Designing a Minibinder Against Molybdenum Cofactor Guanylyltransferase

A protein surface that mixes leucines with charged side chains poses two problems at once. A binder must cover the nonpolar groups while leaving the neighboring charges and backbone groups access to water or to a polar partner. Such a site lies on molybdenum cofactor guanylyltransferase from a Chthoniobacterales bacterium. All structures and binding effects described here are computed, and none is measured.

The target sequence, possibly one domain of the protein, is: MRCSAVLLAGGKSLRMGCDKAFLEIGGEPLWQRQLATLRRLSPDQVMISGPARAEWAGYEIVADETAHAGPLAGVAAALRRCTTPRLVVLAVDLPQMTTDYLRSLLRLCLDGQGAVATHADRFEPLAAVYPVETLALAEAALREGDFAMQYFVRRALEQDLLLERSISAEESVLFTNLNTPADL

The starting binder, 63 residues long, is: MTRLERAYLEVMRRKRRLARLVERVAAGEDSPEFLREYVEAFALFAEAKRAYQAEERRARRRQ

Predicted starting complex, target first:
């Protein structure tokens, strides 16, 4: 199945005095680890959403996420540049996420549809698959100041643009965030 | 049982059927007959959601 991929690598960790993208697990920066996870899907296109950084000079960079609009701006920017029907989104701070799980979401997608995980009545929007058809919803939400990813996902589900996959508590570990250096 | 309650129960019934097929698709099941069943289950679930929304609007109109 053909897909595009984006790593969401905005500097949301600045209040902690570090950029999560450059924290290391086993001597490897998170941004490299997470890009490797995406690249194993063999996407036609790989993008990074975040500020311009020298380490990323060889990659297609979309939207600077330092602004008030959060990850939705990055998702919308990536959707605008998609060369395939579907965008795989992965946030840099989900170090437990696997290629196999993302591939399982891609398998669910019908024409014009993506897929999102649900656990305990919350969506997992930052490790998900969005069809290019969701671009209009993302742009409308940005214009209206509705930046919450949960709201964007709910709107897309209402229009049958996403398939919902309920996950177990065991599977929810895949979505564990890396929140602070103390959590390490 | 009200019309709204029946429509809600139908949404839940079709959601549960779709959820079982979702797990099989995620595991890699891909025979053409199975995939046709999966497409149909999604369509039926979407239809039930729209029907529930219509009943919800009808119930509000009576207030």

All mutations are in the binder, and residues numbered above 100 belong to the target. From the binder's first helix, V22 rests on L108 and R165, V25 on R107 and L108, E23 forms a salt bridge with R165, and A26 makes a backbone hydrogen bond to R107. From the second helix, Y38, F42 and K49 reach a surface running from L108 and L110 to L157 and D160. Each round mutates the template, the best design so far, and is judged against it.

Round 1 introduces K15Q, and predicted binding is weaker. K15, in the first helix, only grazes the target's E164, yet the variant has no reliably modelled binding position. Glutamine is neutral, so the loss may reflect an attraction between lysine and glutamate that needs little direct contact.

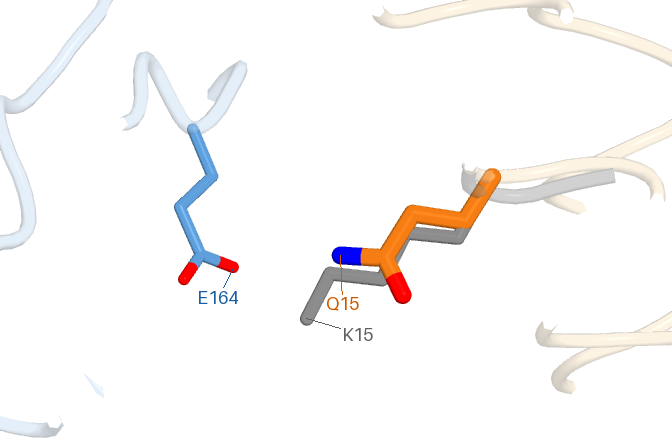
K15Q beside target E164, with the old side chain gray, the new one orange and target residues blue. Each close-up shows one of several predicted models, with close polar atoms joined by dashes; some don't hold up in repeat predictions, and the text doesn't count them.

Round 2 combines A26D, Y38F, F42H and K49N, and the variant is predicted to bind worse. In the template, Y38 hydrogen-bonds to the L108 backbone, F42 lies against L110, Q113, D160 and L163, and K49 pairs with D160 and the L157 backbone. The mutations remove a hydroxyl, make a ring more polar, take away a positive charge and add an acid near R107. No dependable complex emerges, and the blame cannot be divided.

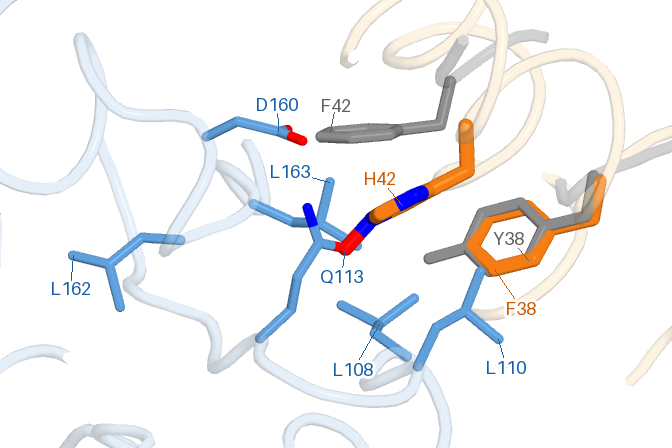
F42H and Y38F with target L108, L110, Q113, D160 and L163.

Y38L alone, in round 3, gives a poorer predicted binder. Leucine is nonpolar enough to suit L110, which the tyrosine touches, but its side chain cannot hydrogen-bond to the L108 backbone. The binder's placement becomes uncertain, suggesting that nonpolar character is not enough here.

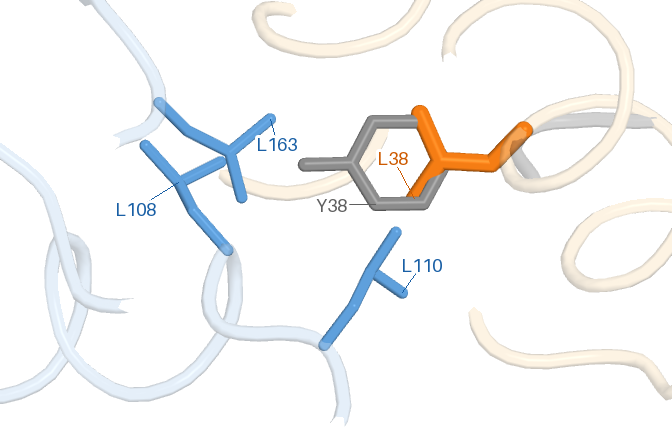
Y38L, laid onto the template's pose, with target L108, L110 and L163.

Round 4 brings K15D, V22Q, V25A and F42N, and the result is inferior by the score. It has no convincing bound arrangement. Aspartate would put a like charge near E164, while the other mutations shrink or make polar the side chains covering L108, L110 and L163. Any of these could contribute.

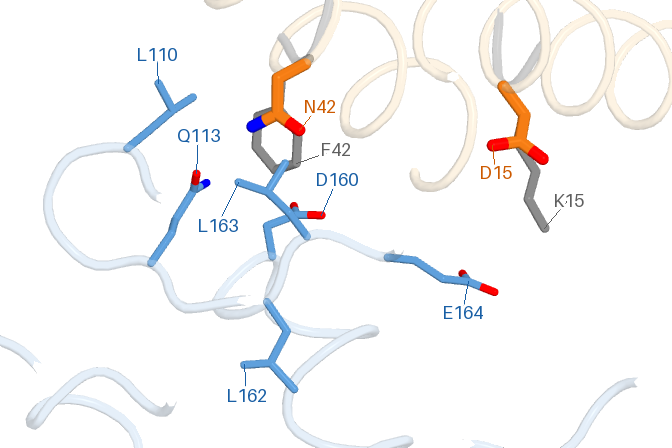
F42N and K15D, laid onto the template's pose, with target L110, Q113, L163 and E164.

With V22I, E23R, V25S and A26N in round 5, predicted binding is weaker. All sit in the stretch of the first helix that faces R107, L108 and R165. E23R turns a salt bridge partner of R165 into a like charge, and V25S gives up nonpolar surface. Both are plausible costs, but without a trustworthy model of the complex they remain guesses.

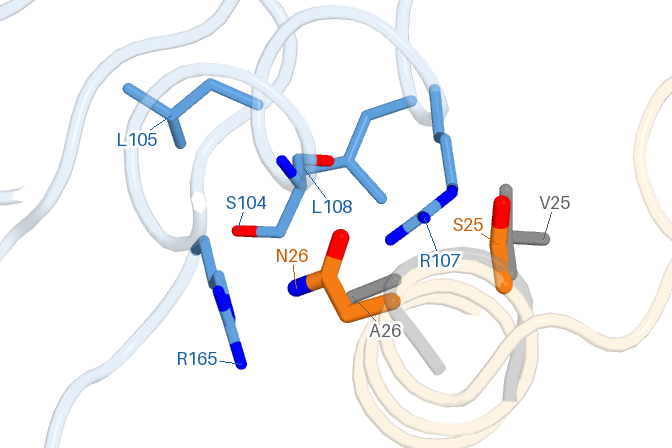
A26N and V25S, laid onto the template's pose, with target R107, L108 and R165.

Round 6 tests E23T, Y38R, V39I and F42L, which yield a poorer predicted binder. The variant loses the acid that pairs with R165 and both rings that lie on L110, and it enlarges V39 at the edge of that leucine. It cannot be placed with confidence, and no single cause stands out.

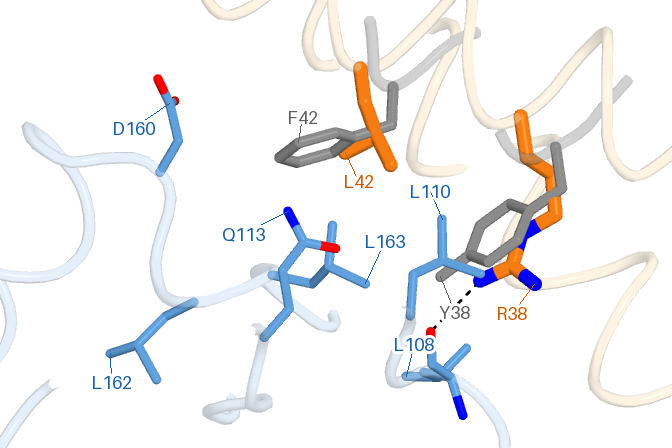
F42L and Y38R with target L108, L110, Q113 and L163.

The round 7 variant, carrying L9A, V11A, V39I and E56R, is predicted to bind worse. Of the original residues, only V39 touches the target, lightly, at L110. The contacts therefore do little to explain why the binding position becomes uncertain. The alanines might weaken the binder's own packing.

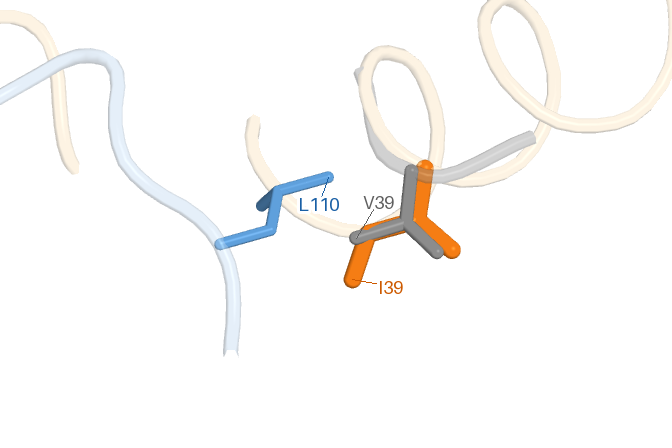
V39I, laid onto the template's pose, with target L110.

G28A, in round 8, is inferior by the score. G28 sits in the loop between the helices and just brushes R107. Glycine allows backbone angles that are unfavorable for other residues, so alanine may strain the turn, although the bound model is too doubtful to show this.

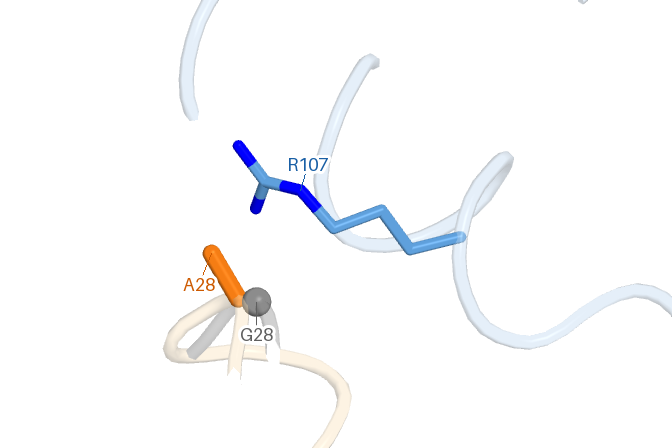
G28A with target R107.

Round 9 makes Y38V, and predicted binding is again weaker, with no well-defined complex. Valine is shorter than leucine and likewise lacks a hydroxyl. Together, the two single mutations suggest that this position needs to reach the L108 backbone as well as cover L110.

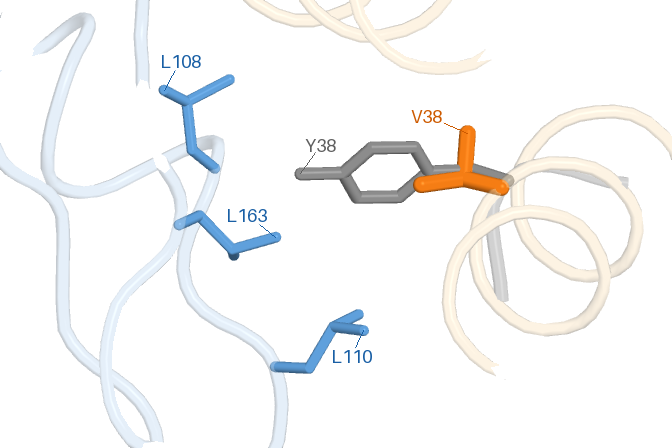
Y38V, laid onto the template's pose, with target L108, L110 and L163.

Round 10 makes F42R, and the variant is predicted to bind far better. Arginine keeps phenylalanine's packing against L110 and L163, gives up the contact with D160, and forms hydrogen bonds to Q113 and the L108 backbone. Binder V22 also gains contact with L163. A likely reading is that this spot, where leucines meet polar groups, suits a side chain with some polar character better than a bare ring. This variant becomes the template.

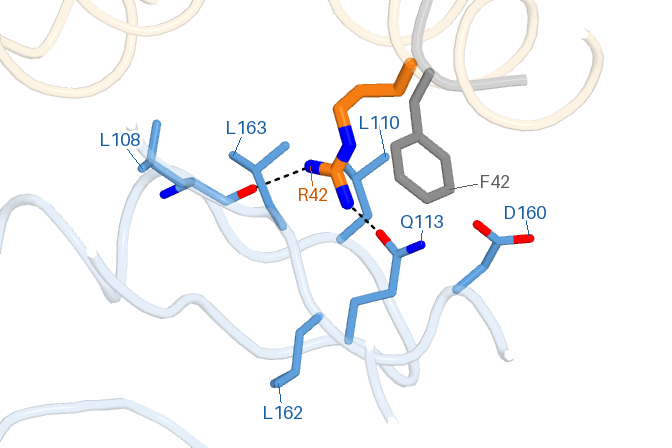
F42R with target L108, L110, Q113, D160 and L163.

L18E, A26V, R42W and K49E together make a much poorer predicted binder in round 11. Tryptophan replaces the newly bonded arginine with a bulky ring, glutamate at 49 would repel D160, and L18E sets a charge beside L163. A26V adds bulk near R107. With no credible bound model, these possible costs cannot be separated.

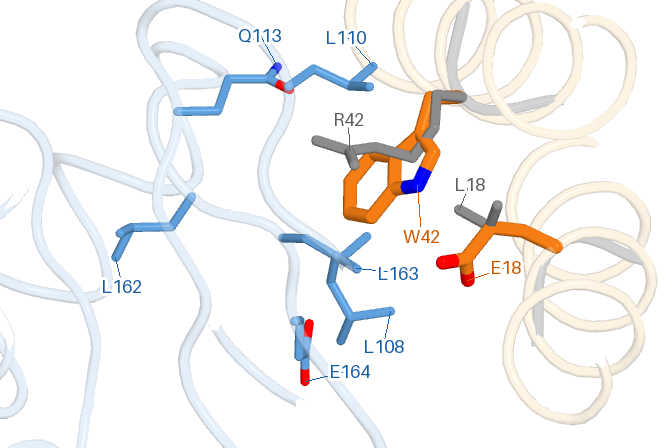
R42W and L18E, laid onto the template's pose, with target L108, L110, Q113 and L163.

Round 12 combines L18I, E23D, Y38W and Q53I, and predicted binding is far weaker. I18 still skims L163, D23 keeps the salt bridge with R165, and I53 gains contact with E158. W38, however, lies on L108 and L163, having lost tyrosine's backbone hydrogen bond and its contact with L110. Binder V22 also leaves L163, and V25 leaves R107. Given the earlier results at 38, tryptophan is the leading suspect, though it is not tested alone.

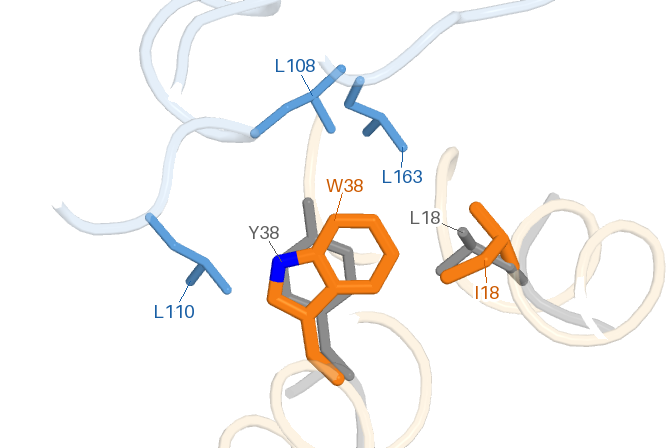
Y38W and L18I with target L108, L110 and L163.

In round 13, A27W is inferior by the score. At the end of the first helix, the large ring touches R107 as faintly as alanine does, and V22 loses its contact with L163. The added bulk may shift the helix while earning nothing in return.

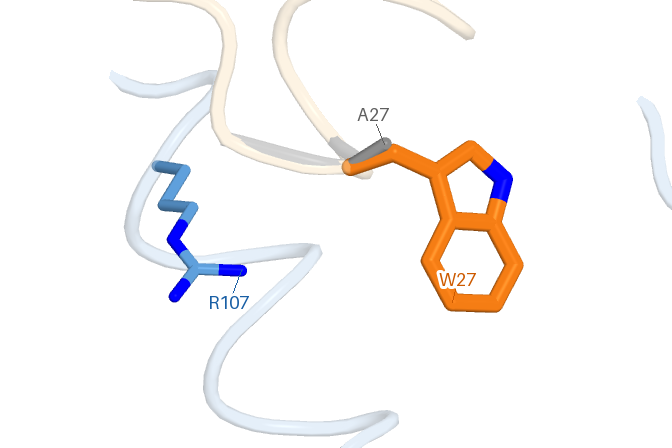
A27W with target R107.

Round 14 introduces A7L, E37Q, Q53L and E56R, giving a better predicted binder. None of the original residues has a steady target contact, and L7 and Q37 gain none. Farther along the second helix, L53 now rests against E158 and R56 forms a salt bridge with it. Extending the interface to this acid probably helps, but E56R also appears in the weaker variant of round 7, so it is no guarantee. All four mutations enter the template.

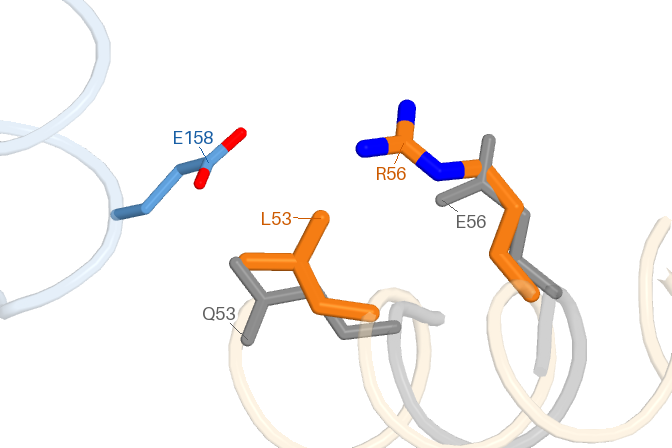
Q53L and E56R with target E158.

E23K, V25Q, R42K and K49I follow in round 15, and the variant is predicted to bind far worse. It gives up the residues that form salt bridges with R165 and D160 and puts a polar group against L108. Lysine at 42 keeps arginine's charge but has fewer hydrogen bond donors. No reliable placement remains to show which change matters most.

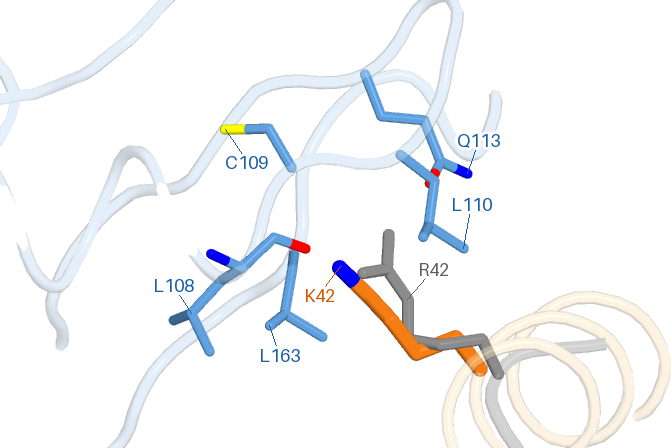
R42K, laid onto the template's pose, with target L108, L110, Q113 and L163.

Round 16 makes R20P, and predicted binding is stronger. Neither residue has a steady contact with the target, so the contacts do not explain the gain. Proline usually disrupts or bends a helix and might alter how the first one sits, but that is conjecture. P20 joins the template.

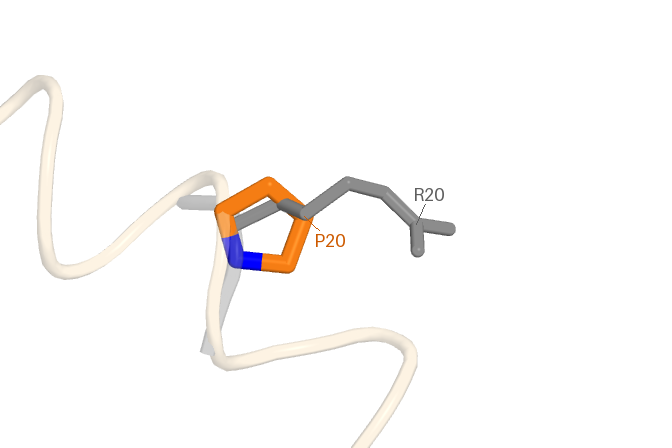
R20P, with no target residue close enough to be drawn.

Round 17 applies V25L, R42S, K49M and R56K, and the result is far inferior by the score. Serine is probably too short for arginine's contacts, and methionine cannot form a salt bridge with D160. V25L, over R107 and L108, and R56K, opposite E158, are chemically milder. The complex is again too uncertain to assign a cause.

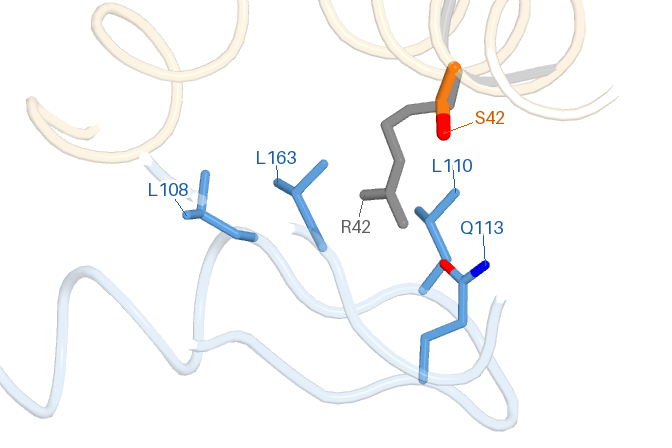
R42S, laid onto the template's pose, with target L108, L110, Q113 and L163.

Round 18 combines D30N, F34V, R42N and R57D, and the variant is predicted to bind better. Positions 30, 34 and 57 have no steady target contact before or after. N42 keeps only the packing on L110, losing arginine's hydrogen bonds and its contact with L163. Meanwhile, V22 gains contact with R165, and A26 with L108 and R165. Closer seating of the first helix may outweigh the losses, though no one mutation can be credited. Arginine's hydrogen bonds are evidently dispensable in this setting, while round 4 shows that N42 does not ensure a gain. These mutations are kept.

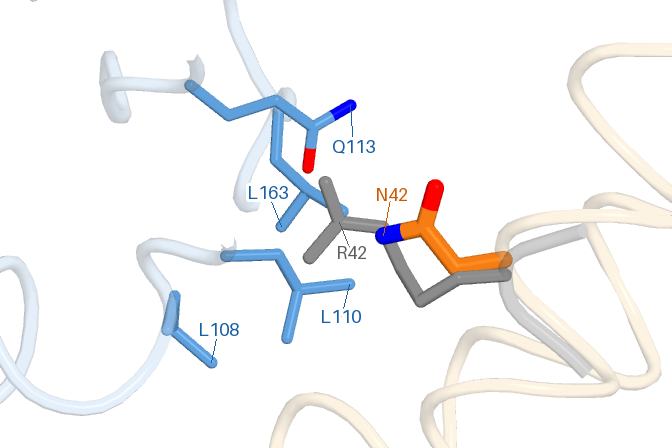
R42N with target L108, L110, Q113 and L163.

This design is the best overall and is predicted to bind far better than the start, with a confidently modelled interface. It carries A7L, R20P, D30N, F34V, E37Q, F42N, Q53L, E56R and R57D.

Its sequence is: MTRLERLYLEVMRRKRRLAPLVERVAAGENSPEVLRQYVEANALFAEAKRAYLAERDRARRRQ

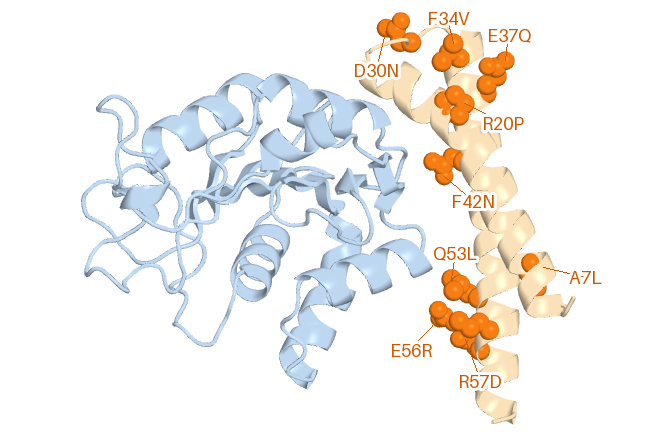
The whole final complex, with the target pale blue, the binder pale orange and side chains that differ from the start as orange spheres.

The predictions favor a binder that covers the target's L108, L110 and L163 with compact nonpolar side chains, here V22, V25, A26 and V39, and anchors to the L108 backbone through tyrosine at 38. Position 42 fares best with a polar residue that can still lie against L110: arginine on its own evidence, or asparagine alongside its accompanying mutations. Around this center, the favored design matches charges, pairing K15 with E164, E23 with R165, K49 with D160 and R56 with E158, while L53 also rests on E158. Of these charged positions, only 15 is tested alone. The predictions argue against replacing Y38, neutralizing K15, or adding bulk at A27 or G28, and, less directly, against removing or reversing the charges at 23 and 49.